# Shaping a nanobody against coproheme decarboxylase

The target is coproheme decarboxylase from Micrococcales, an enzyme of heme biosynthesis, though the sequence here may cover only one domain. Its binding site spans helices, strands and loops, offering hydrophobic patches, exposed backbone and several charged side chains.

Target sequence: MLGAHYALFVVYKNCESGVNAGSVAGPLGDYFSSSAVVLRGVYDPSAMSADANLMLWLHSESAVDLQKAFRYLGKVFCNMRVLWSAMGVHRDAEFNKSHVPAFISGEPPKDWLTIYPFVRTPEWYLIPDEERKDMLAEHGDRARAFMSVKPNTLAAFSLGNYEWLLPMESDSLIDLVDLMRALRYTRARRYVLLETPFYTGRRIGIADVQEVLST

Starting nanobody: QVQLQESGGGLVQAGGSLRLSCTTSGRAFSNLAVSWFRQAPGEEREFVGAISRIGGSTYYADSVKGRFTISRDNAKNTFYLQMNSLKTEDTAVYYCAAASGATGFRPSDYLYWGQGTQVTVSS

Predicted complex (target, then binder):
Amino acid sequence: MLGAHYALFVVYKNCESGVNAGSVAGPLGDYFSSSAVVLRGVYDPSAMSADANLMLWLHSESAVDLQKAFRYLGKVFCNMRVLWSAMGVHRDAEFNKSHVPAFISGEPPKDWLTIYPFVRTPEWYLIPDEERKDMLAEHGDRARAFMSVKPNTLAAFSLGNYEWLLPMESDSLIDLVDLMRALRYTRARRYVLLETPFYTGRRIGIADVQEVLST
Amino acid sequence: QVQLQESGGGLVQAGGSLRLSCTTSGRAFSNLAVSWFRQAPGEEREFVGAISRIGGSTYYADSVKGRFTISRDNAKNTFYLQMNSLKTEDTAVYYCAAASGATGFRPSDYLYWGQGTQVTVSS
Repeated sequence: MLGAHYALFVVYKNCESGVNAGSVAGPLGDYFSSSAVVLRGVYDPSAMSADANLMLWLHSESAVDLQKAFRYLGKVFCNMRVLWSAMGVHRDAEFNKSHVPAFISGEPPKDWLTIYPFVRTPEWYLIPDEERKDMLAEHGDRARAFMSVKPNTLAAFSLGNYEWLLPMESDSLIDLVDLMRALRYTRARRYVLLETPFYTGRRIGIADVQEVLST
Repeated sequence: QVQLQESGGGLVQAGGSLRLSCTTSGRAFSNLAVSWFRQAPGEEREFVGAISRIGGSTYYADSVKGRFTISRDNAKNTFYLQMNSLKTEDTAVYYCAAASGATGFRPSDYLYWGQGTQVTVSS
């Protein structure tokens, strides 16, 4: 039976008013402890993008439950606006056994997350299968040098304006940087139409959110 | 709110075994990721192992891998840490910790904590 695993990424920015002095840790803990939705990580994106103040990664087998969580989060973070959000999906039958995403297998999250979308040029889907496979193999070969980086590639077709979402995590920020640079020198790069925005953040605890937002 | 209570600590001889329990209160049991930490005097809390809520996958610190096993019993709302082949360096206060999401290796990844139970391994 094919399983579907949805992931939702939400980036917030502070509104003109000051940060709410009330604690968010209790409400977040209570909500997610009784929900089927997994909060994989809360991230501090400070200084990486001028407008980004908080980043969340959620996942569930139920897209409706992610929508409900998103609405609840709007109440918790009523002093913030959503700067960016995107939903993606992983389908079990689309990947070999050696490439199950870490968030599906339950591996603990890493210290750093980079999330970005991308869209291919139309030609990518129309070139011969053999050529596309060869370019993907080159891309994979270059990525193998960075085993500390855990990609969690998701399909996004029909879920918004993107085709793919790439959440990549590592305990080493510099490895995320070096991987992205290395991948610029692959033939598949020629078939990228869009791959912004990038959001990178340091994983923090739920209890740390209030301090991060107020300082 | 989630409440955690450890039990099963005590004195044991090196090479022996001990099983710790972490009982959770409330209706959130099935949605919890649980981790065990330990703290020797003068040290920071050290990750021991975790059981994810998804698929029940387990993860262990290198120092305990192969000797410790984490399990859960949904009927009793209880998580277990089975400790075998105990060494004197395993002496510590053991804590269970719970998160509403994914497991993690850091104490800051967990919002809810038990009070701790003492394990003493004598030579």

Numbering runs sequentially along each chain and follows no antibody scheme. All structures and outcomes are computed rather than measured, with each mutation's effect inferred from a model's assessment of the interface. Every mutant is built on and compared with the best design so far, called the reference.

## 1. A102->E/T103->V

In the binder's CDR3, A102 forms a backbone hydrogen bond with target L39 and touches R40 and P109, while T103 only grazes a target loop. What do glutamate and valine do here?

Predicted affinity rises, and this mutant becomes the reference. E102 lies against target V38, R40 and P109, without the backbone bond, and V103 meets target P108. An acid near arginine or a nonpolar group beside proline could explain the gain.

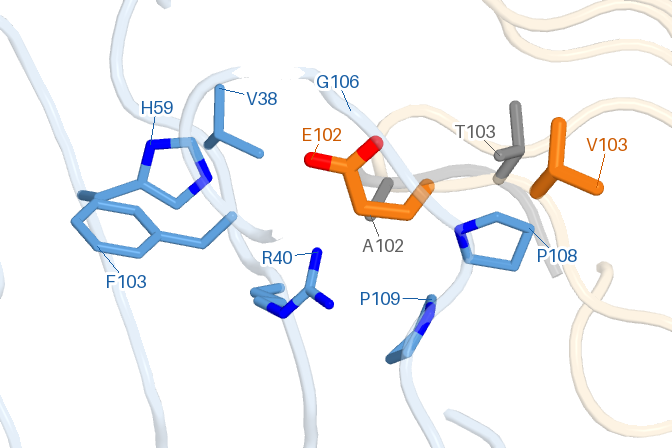
A102->E/T103->V near target V38, R40, P108 and P109, with old side chains gray, new ones orange and target residues blue. Each close-up shows one of several predicted models, with close polar atoms joined by dashes; the text follows the consensus of the predictions, so the two can differ.

## 2. V103->T/D109->E

Binder V103 rests on target P108, and binder D109 forms a salt bridge with target R203. What follows from restoring threonine and lengthening the acid?

Predicted affinity falls sharply, so the reference stays. The mutant cannot be placed reliably on the target, leaving no contacts to explain the loss or to single out either mutation.

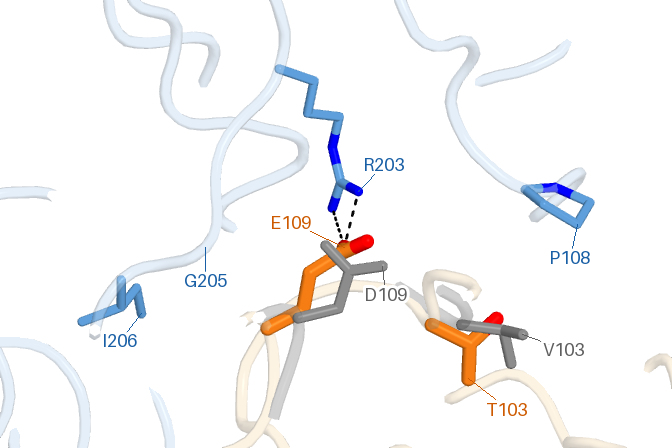
V103->T/D109->E with target P108, R203 and I206.

## 3. A28->M

In CDR1, A28 touches target S33. Does the longer methionine make a difference?

Predicted affinity is about the same, and alanine is kept. M28 contacts target S34 instead, apparently an even trade.

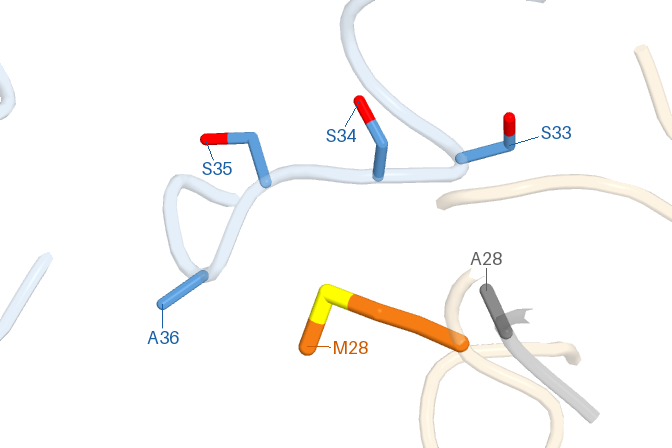
A28->M beside target S33 and S34.

## 4. S52->N

S52 in CDR2 has no consistent contact with the target. How does asparagine compare?

It raises predicted affinity and is carried forward. N52 brushes target S105 and G106, and binder L111 gains contact with target I206. The longer polar side chain may reach the loop more easily, though such light contact is thin evidence.

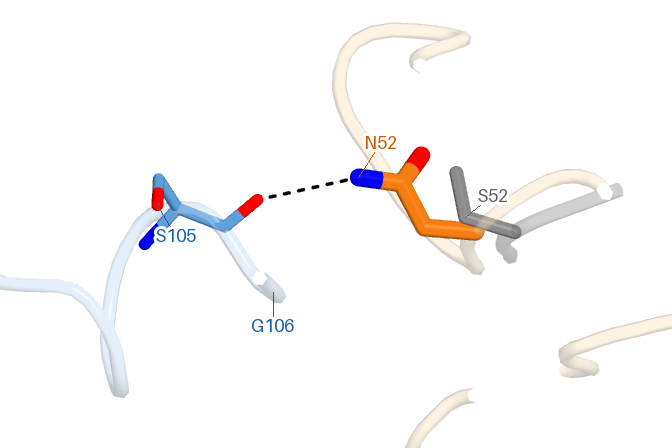
S52->N beside target S105 and G106.

## 5. N52->T/S100->Y

Binder N52 skims target S105 and G106, while S100 in CDR3 sits against target F32 and S33. What if they become threonine and tyrosine?

Predicted affinity falls, and neither is kept. T52 grazes target G106 and Y100 keeps serine's partners, but binder Y112 loses its hydrogen bonds to target D30. The ring may disturb its neighbours, or threonine may lack reach.

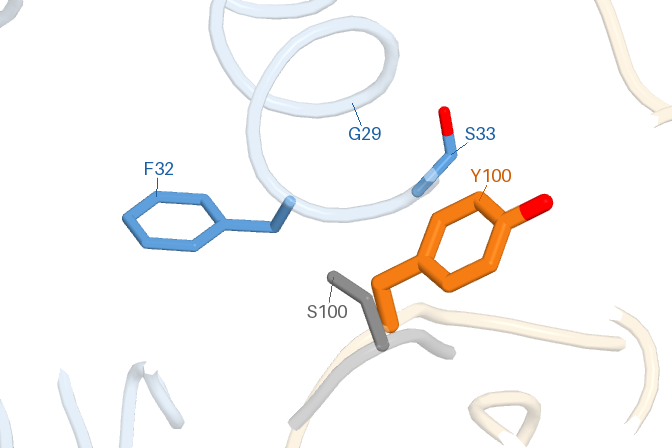
S100->Y with target G29, F32 and S33.

## 6. G101->F

G101 in CDR3 makes only faint contact with target L39. What happens when this glycine gains an aromatic side chain?

A rise in predicted affinity makes this the new reference. F101 settles against target L39 and I206, probably burying hydrophobic surface. Among other shifts, binder E102 regains the backbone bond to target L39, and binder V103 loses its contact with target P108.

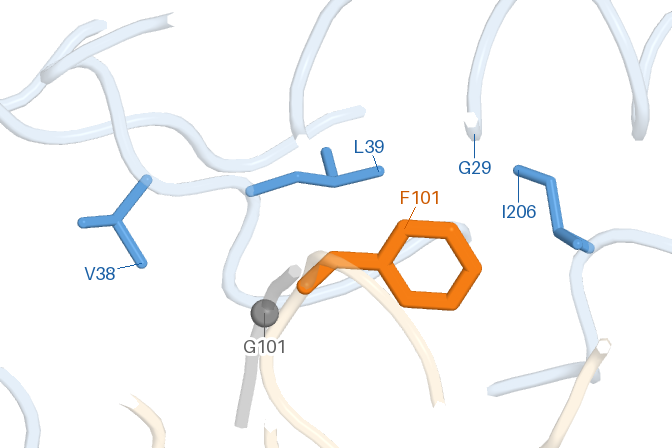
G101->F near target L39 and I206.

## 7. S57->N/F101->W

S57 in CDR2 now has no steady partner, and binder F101 touches target L39 and I206. How do asparagine and a larger ring fare together?

Predicted affinity rises, and both mutations join the reference. N57 hydrogen-bonds to the backbone of target S105, while W101 extends the ring's contacts to target L28 and G29. Either the bond or the broader hydrophobic coverage could be responsible.

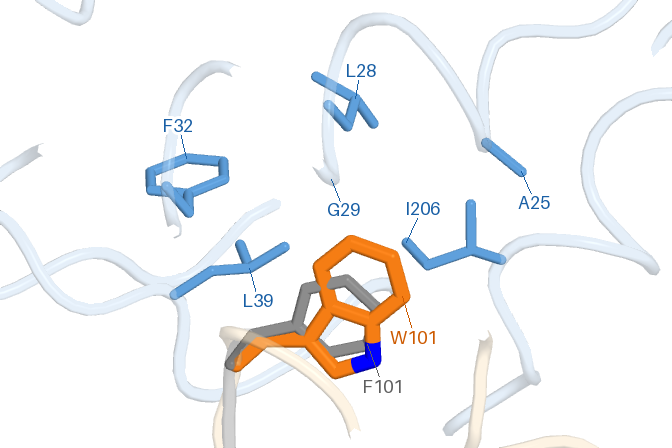
F101->W among target L28, G29, L39 and I206.

## 8. N52->Q

In this reference, binder N52 hydrogen-bonds to the backbone of target G106. Does an extra methylene matter?

Predicted affinity hardly moves, so asparagine remains. Q52 lacks the bond and lightly touches target G106, P108 and P109, suggesting that this particular bond is dispensable.

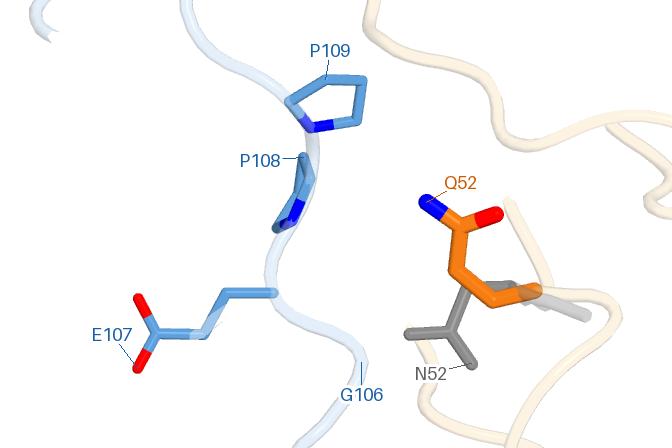
N52->Q along target G106 to P109.

## 9. I54->Y

I54 in CDR2 leans on target V38 and G106. What does tyrosine do in its place?

Predicted affinity holds level, and the reference is unchanged. Y54 finds no lasting contact, and binder N31 replaces R53 in bonding to the backbone of target S35. The isoleucine's contacts seem either minor or readily offset.

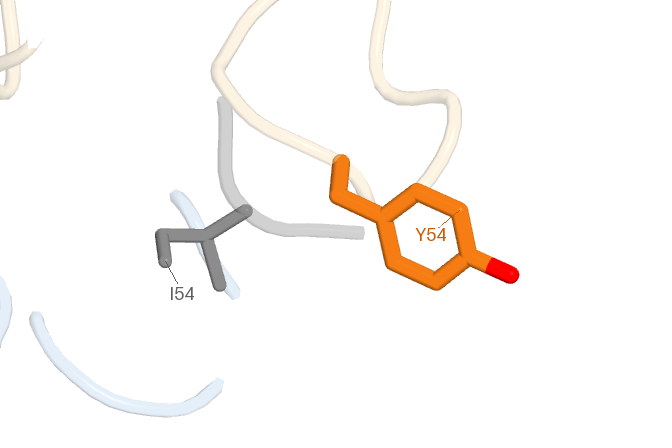
I54->Y, with the old binder laid onto the new pose and no target residue close enough to draw.

## 10. N57->S/E102->A

Binder N57 bonds to the backbone of target S105. Binder E102 by now has a salt bridge with target R40, hydrogen bonds to H59 and the L39 backbone, and contacts with V38 and P109. What comes of returning both to their starting residues?

Predicted affinity falls, so N57 and E102 stay. S57 only grazes target S105. A102 keeps the backbone bond and touches target R40, but cannot form the salt bridge or the H59 bond. Lost polar interactions at either position are the likely cost.

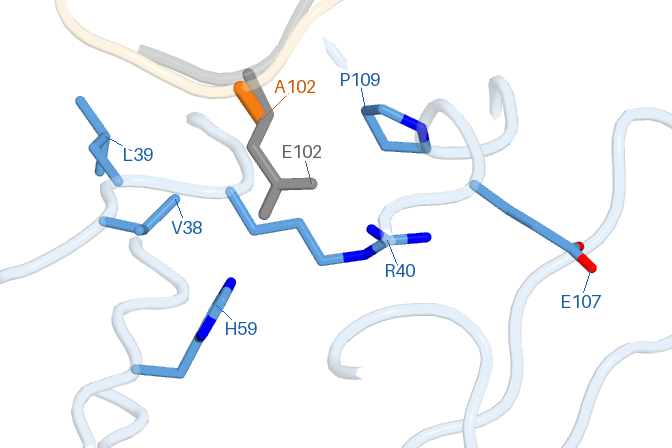
E102->A with target L39, R40 and H59.

## 11. N52->S/N57->S

Binder N52 and N57 hydrogen-bond to the target backbone at G106 and S105, respectively. How does a pair of serines compare?

This mutant lowers predicted affinity and is set aside. Both bonds give way to glancing contacts, presumably because serine is too short. Since the previous mutant also carries N57->S, that mutation could contribute to both losses.

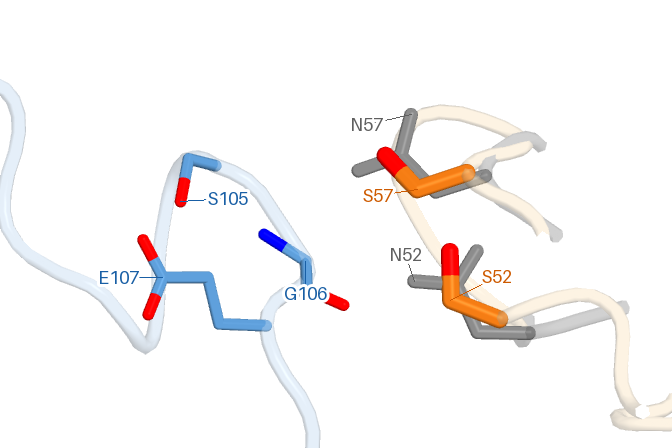
N52->S/N57->S beside target S105, G106 and E107.

## 12. W101->I

Binder W101 covers target L28, G29, L39 and I206. What is the effect of isoleucine, another hydrophobic residue?

The fall in predicted affinity is large, and tryptophan is retained. I101 reaches only target L39 and I206, and binder N31 loses its packing against target S33. Phenylalanine touches the same pair and improves on glycine, so partial coverage probably has value, but isoleucine fills much less of the patch than tryptophan.

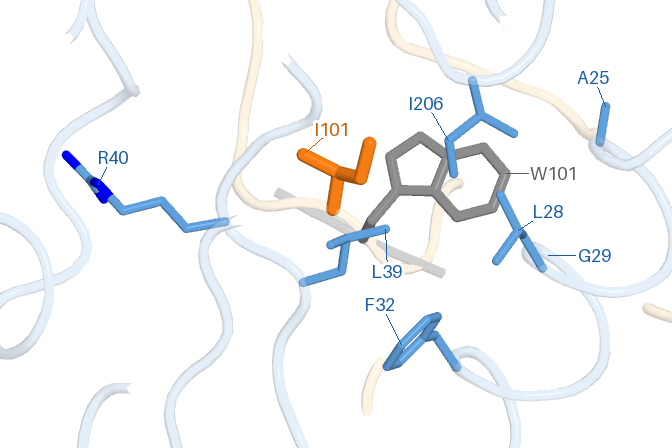
W101->I among target L28, G29, L39 and I206.

## 13. R53->M

R53 in CDR2 hydrogen-bonds to the backbone of target S35. What changes with uncharged methionine?

Predicted affinity is essentially unchanged, and the reference stands. M53 merely brushes target V38, while binder S100 gains packing against target G29. Arginine's charge and bond appear to be nonessential.

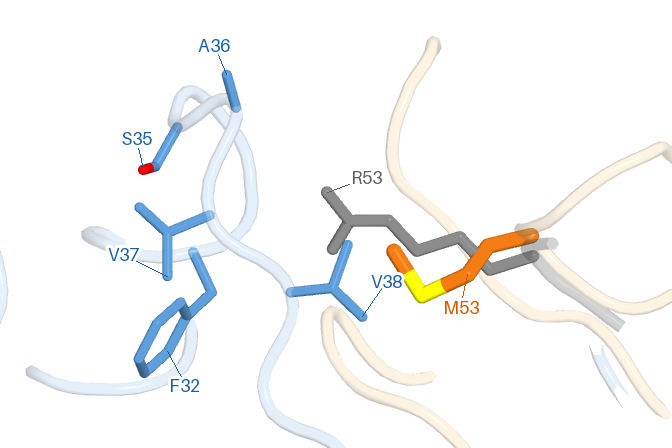
R53->M near target S35 and V38.

## 14. N52->H

Binder N52 offers its amide to the backbone of target G106. How does histidine behave there?

Predicted affinity stays about level, so N52 is kept. H52 preserves the bond and lies along target G106, E107 and P108, showing that added contacts need not improve a prediction. Several polar side chains with more reach than serine seem to serve.

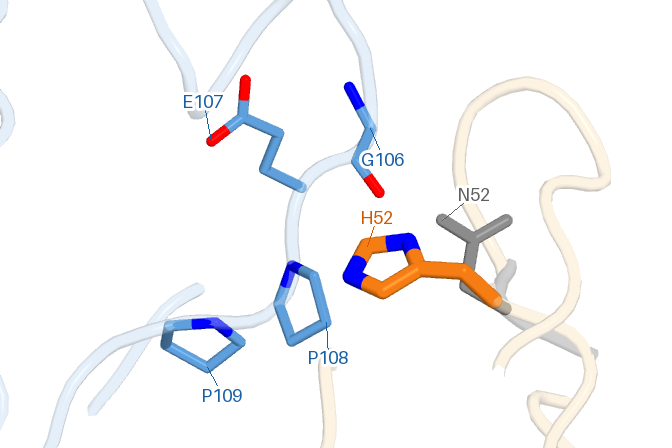
N52->H along target G106 to P109.

## 15. F105->D

F105 in CDR3 rests against target P108, with target R203 in the vicinity. What does swapping the ring for an acid do?

Predicted affinity falls steeply, and phenylalanine stays. D105 loses the proline contact and scarcely reaches target R203, and binder E102 loses its bond to target H59. New contacts, including a salt bridge from binder R27 to target D30, do not compensate. The proline's nonpolar face probably suits a ring far better than a charge.

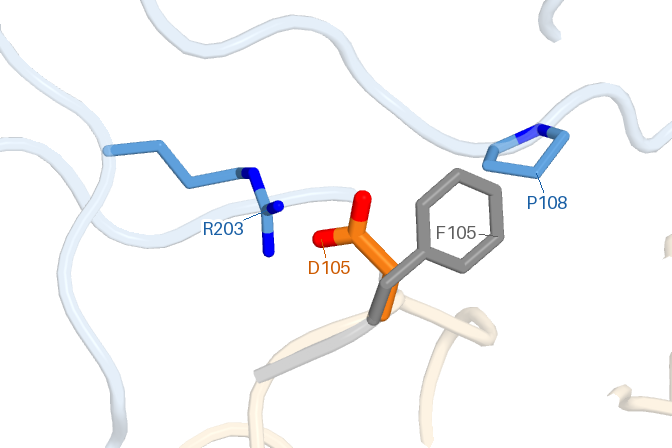
F105->D with target P108 and R203.

## What this target wants

The best design is mutant 7, whose predicted affinity is far above that of the starting nanobody. It carries S52->N/S57->N/G101->W/A102->E/T103->V.

Final sequence: QVQLQESGGGLVQAGGSLRLSCTTSGRAFSNLAVSWFRQAPGEEREFVGAINRIGGNTYYADSVKGRFTISRDNAKNTFYLQMNSLKTEDTAVYYCAAASWEVGFRPSDYLYWGQGTQVTVSS

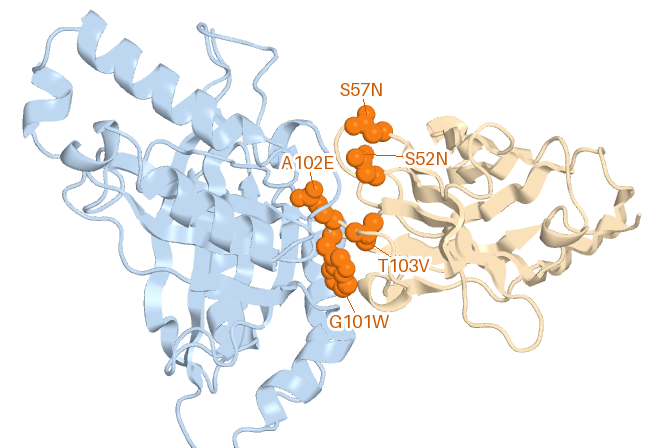
The final complex, with the target pale blue, the binder pale orange and side chains that differ from the start as orange spheres.

The predictions most clearly favor two aromatic residues in CDR3: tryptophan at 101, over target L28, G29, L39 and I206, and phenylalanine at 105, against target P108. They also favor designs with glutamate at 102 facing target R40 and H59, valine at 103, and aspartate at 109 paired with target R203, although none of these three is tested alone.

In CDR2, they favor polar side chains that reach target S105 and G106: asparagine, glutamine or histidine at 52 and, on the evidence of paired mutations, asparagine at 57. Binder positions 28, 53 and 54 each tolerate the one replacement tried.

The changes to avoid, by these predictions, are chiefly shrinking binder W101 to isoleucine, putting aspartate at 105, and V103->T/D109->E. Smaller losses argue against N52->T/S100->Y, and against combining serine at 57 with either serine at 52 or alanine at 102.